Q: The target is a DUF4864 domain-containing protein from Marivivens, possibly one domain of it: MKTPIALILSLAALPVAAQDTSAIADIIDEQMQAFEARDIDRAFSFASPSLQRMFGSAEIFGHMVENGYSTVWNNTSVSYLALRQERGQWVQRVMVQDAEGAIVLFDYYMIENGDSWQIDAVTPIDVPAGMA

The starting binder is a nanobody, numbered sequentially along its chain: QVQLQESGGGLVQAGGSLRLSCAASAATFSRLAMGWYRQAPGKERAAAAAAGPGGSTSAADSVKGRFTISRDNAKNTVYLQMNSLKPEDTAVYYCAALPGDYLGFLYWGQGTQVTVSS

Co-folded model of the target and the binder:
């Protein structure tokens, strides 16, 4: 009789899906809270290494988000919608409301780094497909 | 692709003014967030000013009241008006663009040198 405890490896597969949803949302929540607190070093720490290299510093990142993604910069409410895979990458759809009442949907492209998640790209959904 | 070309740098005495220009070769310029950044000798690149596609602007505390960013969407150009220049403003000034439909890439210009003599 082979031990069913070795089959507890299938248990890791089930919690991984549920854990991915919660862990991904937790990372995005922490970055949104960091923007709200104007803790830009912390907000930048959740970006993937490649995104961090591209911006070069938290200061540059913060200024560009403030002016280019203002709903994220001024977020007051965040809701988590569909989670999907796209070309092997997890993508979390997020609804964000800012202090002025603006609502924008975003897709957050996530990468896994060890036991944690990082934000690799963000796209607003309200931009019509094929028009950009 | 977005290509950025800065101009207007040079040598200026303290207290003087310069106007930097950044021409963008982008059909979607009006949807870009634009910024000016600077790197002083021996220091990391730092923010100076940014302008959003919706008309928002921001400036670093160190330059507020002295530097003004503006943009002309008809000419695909962003400007940095620098007044009351100080020797500590000596740096290479870079133009940068962030796409409004993809926060995963940032375009950089080649840079233009500004030197403020005392």

A: All structures and outcomes here are computed, with no experiment behind them.

Q: What does editing the binder's serine 58 to alanine do? This CDR2 serine hydrogen-bonds to the target's His63 and Asn67.

A: It is computed to be strongly unfavorable, with no reliable pose. The starting arrangement probably depends on that hydroxyl.

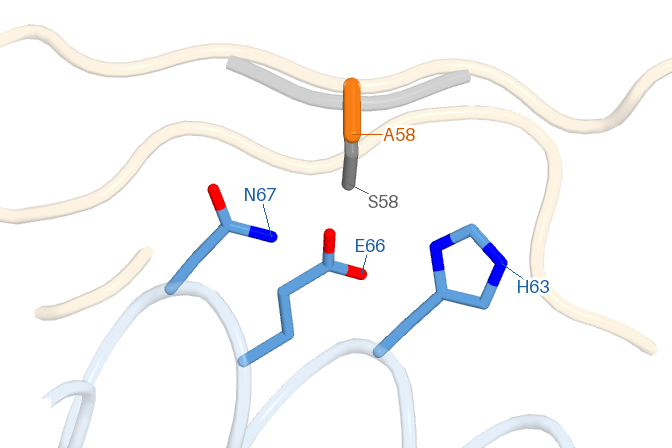
Serine 58 to alanine, overlaid on the earlier pose near His63 and Asn67, with the old side chain gray, the new orange and the target blue. The close-ups each come from a single predicted structure, whose polar contacts are dashed; the description keeps to bonds found in a majority of the models.

Q: And alanine 33 to tyrosine, in CDR1? The alanine grazes the target's Met64, Asn67 and Gly68.

A: The variant is far inferior by the score and has no dependable pose. The ring may not fit the binder's present orientation.

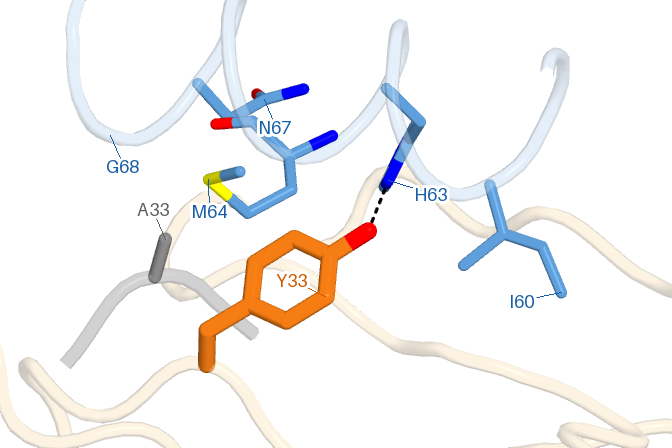
Alanine 33 to tyrosine, near His63, Met64 and Asn67.

Q: What about glycine 52 to alanine, serine 58 to alanine and glycine 100 to leucine? CDR2's Gly52 brushes the target's Asn67, Ser58 has its hydrogen bonds, and CDR3's Gly100 skims Tyr69 and Pro124.

A: The set is computed to be unfavorable. The pose shifts: Ala52 meets Asn67, Ala58 meets His63, and Leu100's backbone bonds to Tyr69. The binder's Tyr37 and Leu98 lose packing on the target's Met64, which may outweigh the gains.

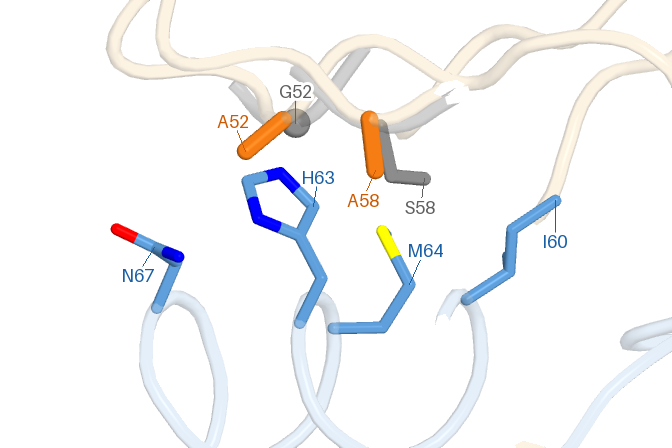
Serine 58 and glycine 52 to alanine near His63 and Asn67, with the old binder overlaid on the new pose.

Q: Serine 58 to isoleucine, with leucine 106 to phenylalanine? Ser58 bonds as before, and CDR3's Leu106 rests on the target's Met54, Phe55 and Met64.

A: This is much inferior by the score, without a credible pose. Losing the hydroxyl could suffice, so the phenylalanine's part is unclear.

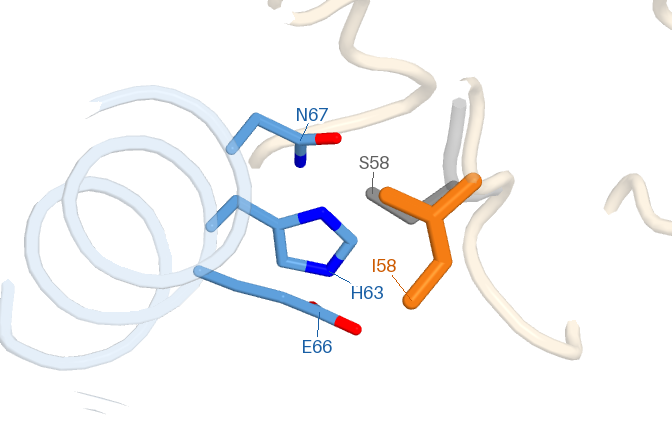
Serine 58 to isoleucine, overlaid on the earlier pose near His63 and Asn67.

Q: How do alanine 51 to valine, tyrosine 102 to arginine and leucine 106 to phenylalanine fare? Ala51 grazes the target's Asn67. Tyr102 lies against Ala121 and Thr123, its backbone bonding to Tyr69, while Leu106 covers Met54, Phe55 and Met64.

A: They are computed to be very unfavorable, and no clear pose emerges. Phe106 recurs, so crowding is possible but unproven.

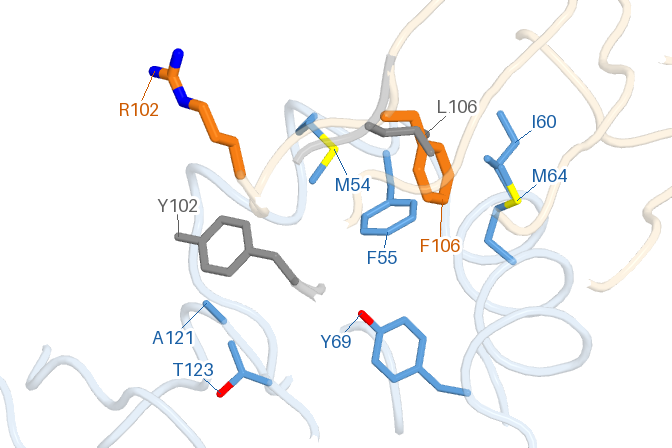
Tyrosine 102 to arginine and leucine 106 to phenylalanine, overlaid on the earlier pose near Met54, Phe55 and Thr123.

Q: Suppose alanine 33 to tyrosine joins glycine 100 to leucine? Both old residues make only glancing contacts, around the target's Gly68 and Tyr69.

A: The pair is superior by the score and becomes the working design. In a shifted pose, Tyr33 hydrogen-bonds to the target's His63 and Ile60 backbone, and packs against His63 and Met64. Leu100 covers Gly68 and Tyr69, with a backbone bond to the latter. Since tyrosine alone scores poorly, leucine probably supports an orientation that accommodates the ring. The binder's Ser58 now simply leans on His63.

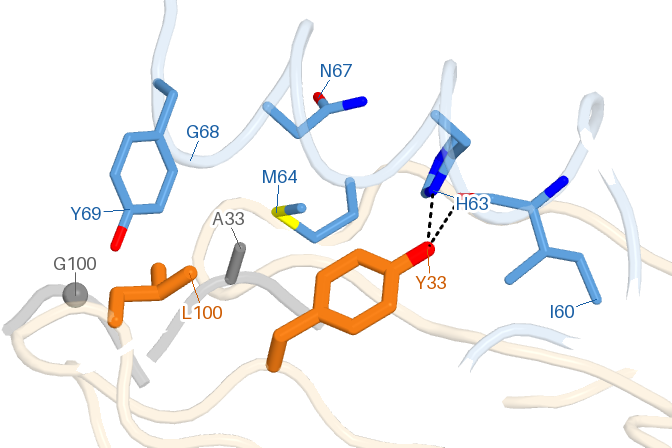
Alanine 33 to tyrosine and glycine 100 to leucine, near His63, Met64 and Tyr69.

Q: In CDR2, what of glycine 52 to asparagine, serine 56 to glutamine and alanine 59 to tyrosine? Gly52 grazes the target's His63, Ser56 hydrogen-bonds to it, and Ala59 brushes Glu59.

A: The result is computed to be sharply unfavorable, with no settled pose. Larger side chains may crowd the loop and break the serine's bonds.

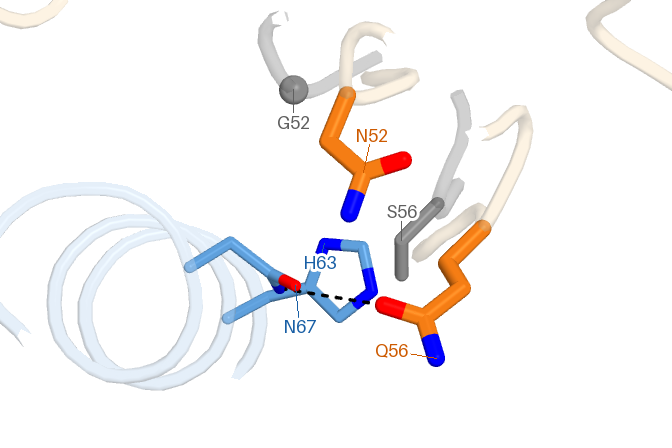
Serine 56 to glutamine and glycine 52 to asparagine, near His63 and Asn67.

Q: Tyrosine 33 to phenylalanine, serine 58 to arginine and leucine 106 to arginine? Tyr33 bonds to the target's Ile60 and His63, Ser58 touches His63, and Leu106 contacts Met54.

A: By the score this is far inferior, and the pose is uncertain. Removing the ring's hydroxyl or putting charge against the nonpolar methionine could each be responsible.

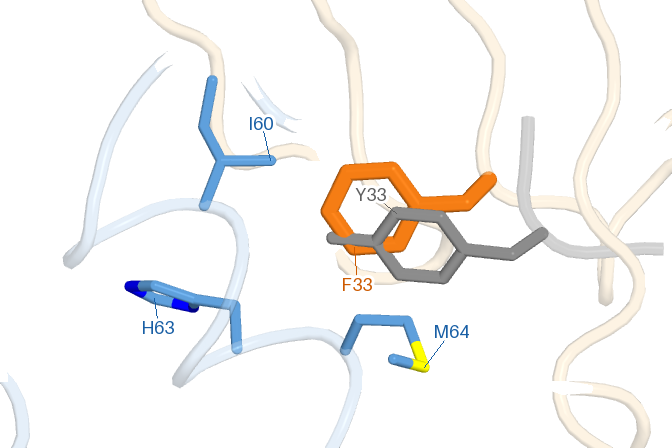
Tyrosine 33 to phenylalanine, near Ile60, His63 and Met64.

Q: And glycine 52 to alanine alone, where the glycine hardly reaches the target's His63?

A: That edit is computed to be favorable and enters the working design. The methyl group sits against the target's Asn67, probably filling a small gap.

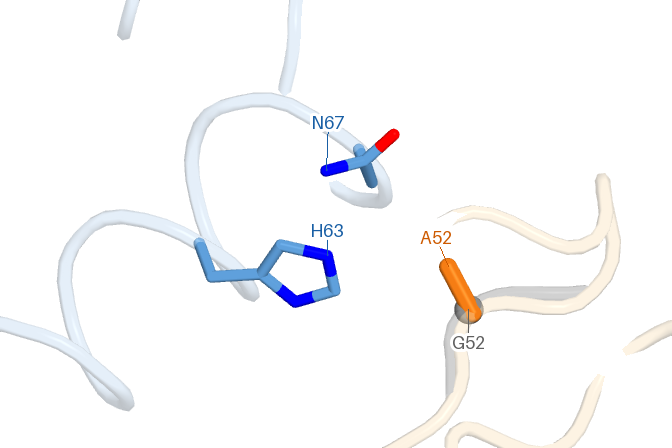
Glycine 52 to alanine, near His63 and Asn67.

Q: What follows from serine 58 to alanine, leucine 98 to isoleucine and aspartate 101 to tyrosine? Ser58 touches the target's His63. In CDR3, Leu98 contacts Met54, Phe55 and Met64, and Asp101's backbone bonds to Thr123.

A: The variant is superior by the score, and all three edits are kept. Ala58 retains His63, Ile98 retains Met54 and Phe55, and Tyr101 only skims Thr123 and Pro124. The binder's Leu103 gains contact with Met54. No edit can take sole credit, but Ser58 is probably dispensable now because this pose no longer uses its hydrogen bonds.

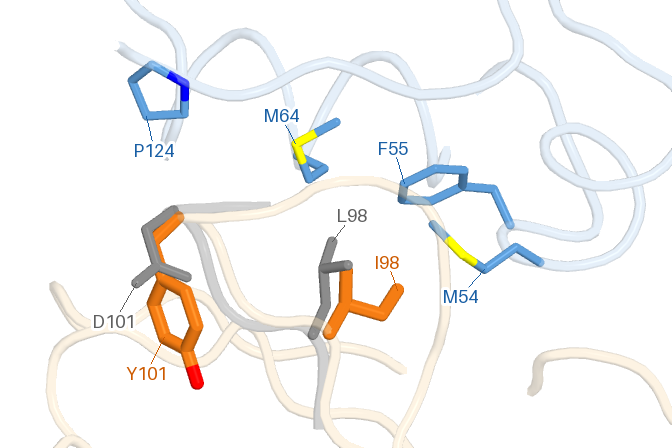
Leucine 98 to isoleucine and aspartate 101 to tyrosine, near Met54, Phe55 and Pro124.

Q: Tyrosine 33 to isoleucine, with alanine 52 to glycine? Tyr33 bonds and packs around the target's His63, and Ala52 meets Asn67.

A: These are computed to be heavily unfavorable, leaving no trustworthy pose. Isoleucine cannot make the tyrosine's side-chain hydrogen bonds, and glycine gives up the helpful methyl, so both likely contribute.

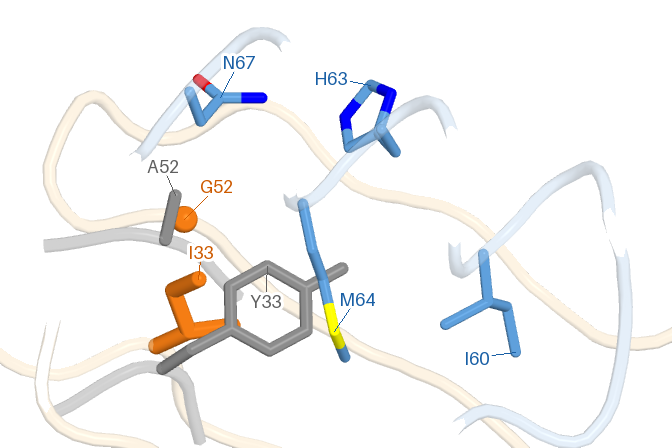
Tyrosine 33 to isoleucine and alanine 52 to glycine, near His63, Met64 and Asn67.

Q: How about tyrosine 102 to arginine, phenylalanine 105 to alanine and leucine 106 to isoleucine? Tyr102 now only skims the target's strand from Ala121 to Thr123. Phe105 grazes Met54, and Leu106 rests on it.

A: The combination is computed to be favorable and is carried forward. Arg102 and Ala105 touch lightly, and Ile106 stays on Met54. The binder's Tyr33 gains the target's Phe55, while Leu103 loses Met54. These contacts do not clearly explain the gain.

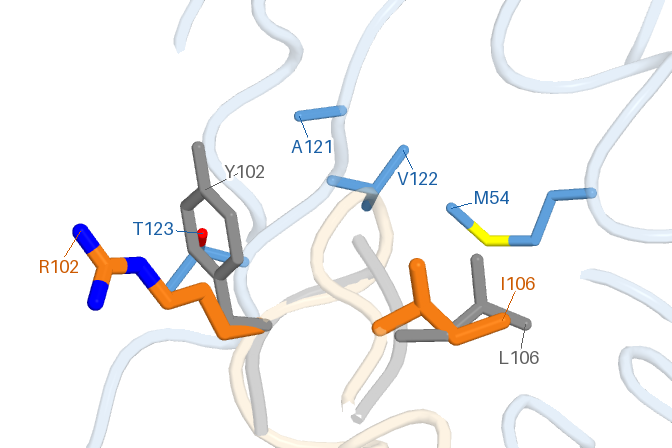
Tyrosine 102 to arginine and leucine 106 to isoleucine, near Met54 and Thr123.

Q: Alanine 105 to methionine, where the alanine just brushes the target's Met54?

A: The score is essentially unchanged, so alanine stays. Methionine makes the same faint contact, suggesting that extra length finds little to grip.

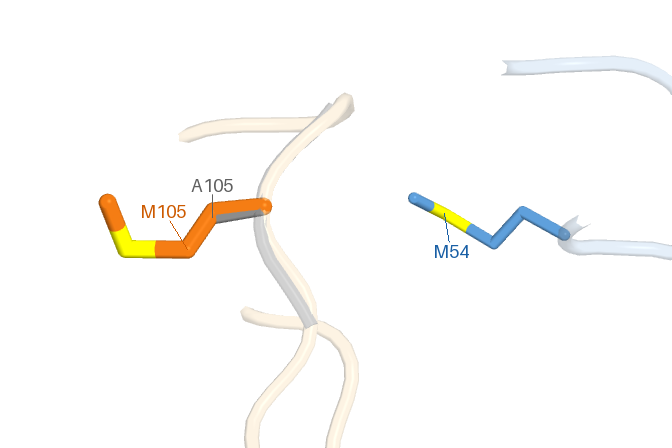
Alanine 105 to methionine, near Met54.

Q: And alanine 59 to valine? The alanine grazes the target's Glu59 and Ile60.

A: It is computed to be about neutral and is not adopted. Valine scarcely reaches Glu59, so the position seems peripheral.

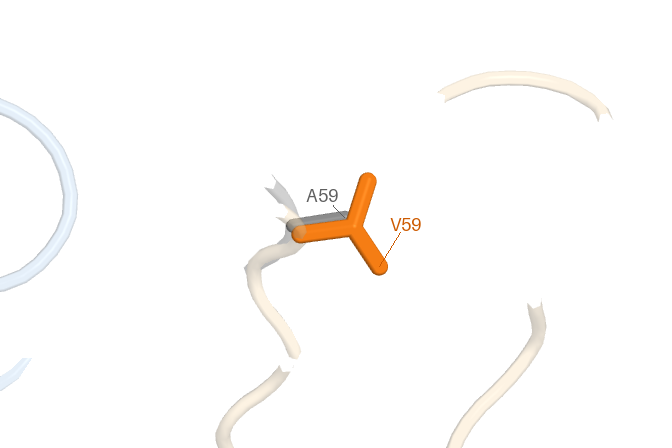
Alanine 59 to valine, with no target residue near enough to draw.

Q: What about tyrosine 101 to glutamine, arginine 102 to proline and leucine 103 to tryptophan? The first two lightly touch the target around Thr123. Leu103 nestles against Phe55, Met64, Tyr69 and Val122, and pairs backbones with Val122.

A: This variant is inferior by a wide margin in the score. Gln101 and Pro102 make no lasting contact. Trp103 reaches Met54 and Tyr69 but loses the backbone pairing, and the binder's Leu100 leaves Tyr69. The bulky ring or rigid proline may displace the loop.

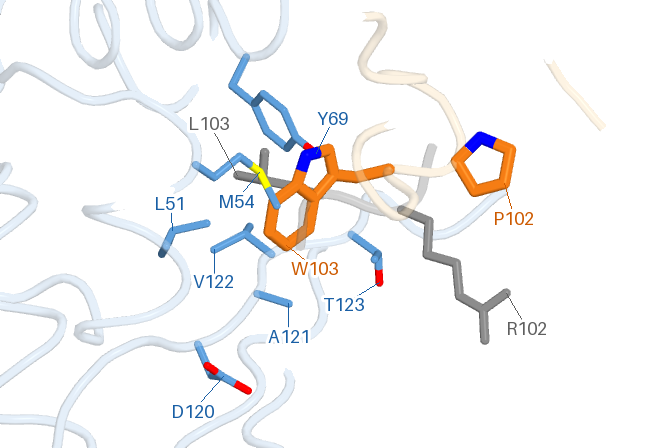
Leucine 103 to tryptophan and arginine 102 to proline, near Met54, Tyr69 and Val122.

Q: Alanine 59 to histidine, isoleucine 98 to tyrosine and arginine 102 to isoleucine? Ala59 grazes the target's Glu59, Ile98 lies on Met54 and Phe55, and Arg102 skims Tyr69, Val122 and Thr123.

A: They are computed to be highly unfavorable. His59 stays peripheral, Tyr98 adds a bond to Met54's backbone, and Ile102's backbone bonds to Tyr69. However, the binder's Tyr33 loses Phe55 and Leu100 loses its packing on Tyr69, which the new bonds apparently cannot offset.

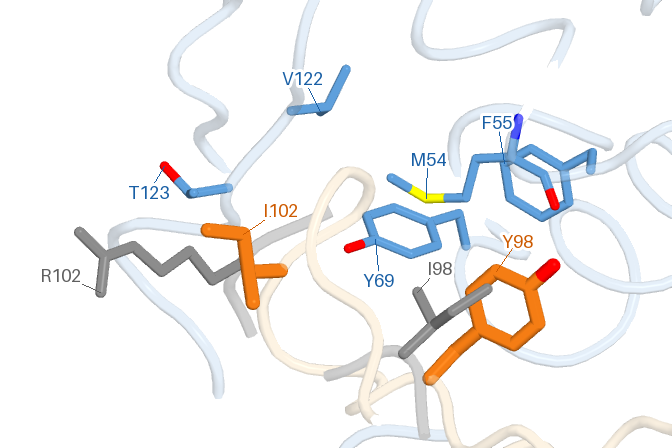
Isoleucine 98 to tyrosine and arginine 102 to isoleucine, near Met54, Phe55 and Tyr69.

Q: And alanine 59 to arginine, leucine 100 to valine and glycine 104 to isoleucine? Ala59 brushes the target's Glu59, Leu100 covers Met64, Gly68 and Tyr69, and Gly104 skims Leu51, Met54, Asp120 and Ala121.

A: The score rates this far inferior. Arg59 forms no salt bridge, Val100 keeps only Gly68, and Ile104 meets Thr123. The binder's Leu103 loses Val122 entirely. Valine may be too short, and bulk at 104 may pry the loop away.

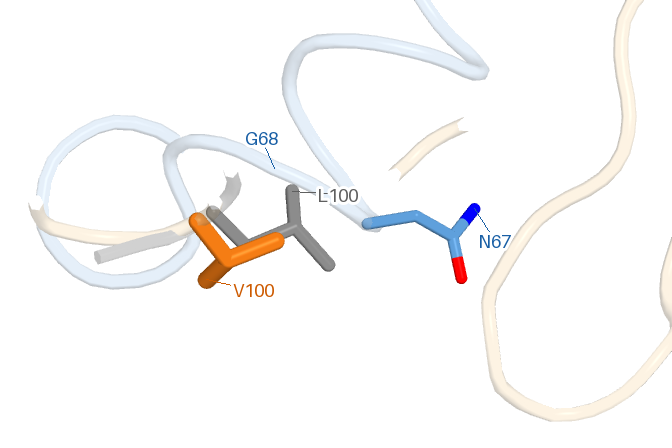
Leucine 100 to valine near Asn67 and Gly68, with the old binder overlaid on the new pose.

Q: Which design is best overall?

A: The working design with Tyr33, Ala52, Ala58, Ile98, Leu100, Tyr101, Arg102, Ala105 and Ile106 is far superior to the start by the score, with a confidently predicted interface: QVQLQESGGGLVQAGGSLRLSCAASAATFSRLYMGWYRQAPGKERAAAAAAAPGGSTAAADSVKGRFTISRDNAKNTVYLQMNSLKPEDTAVYYCAAIPLYRLGAIYWGQGTQVTVSS

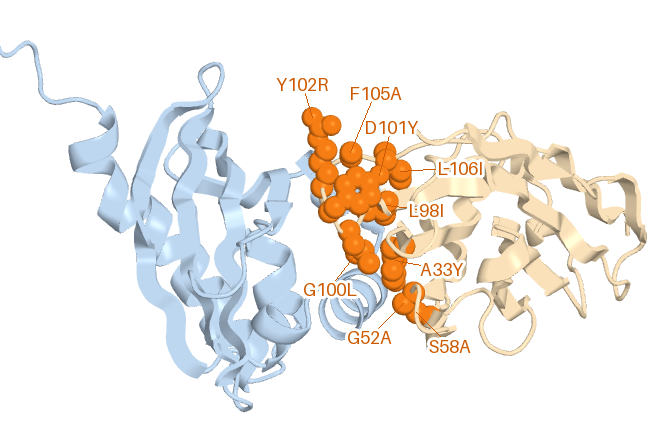
The final complex, with the target pale blue, the binder pale orange and changed side chains as orange spheres.

Q: What does this target want from a binder?

A: The predictions favor aliphatic side chains over its nonpolar patch of Met54, Phe55, Met64 and Tyr69. The binder supplies Ile98, Leu100, Leu103 and Ile106, with Leu103 also pairing backbones with the target's Val122.

Around the target's His63, they favor the binder's Tyr33, accompanied by Leu100, for both packing and hydrogen bonds. Nearby, Ser56 supplies further bonds, and small alanines suit 52 and, in this pose, 58. In the framework, Tyr37 bonds to the target's Met54 backbone and Lys64 forms a salt bridge with Glu59.

Modest enlargement at binder positions 59 and 105 gains nothing. Though the evidence comes from combined edits, the predictions argue against replacing Tyr33, crowding CDR2, shortening Leu100, or placing aromatic rings at 98, 103 or 106 and bulk at 104.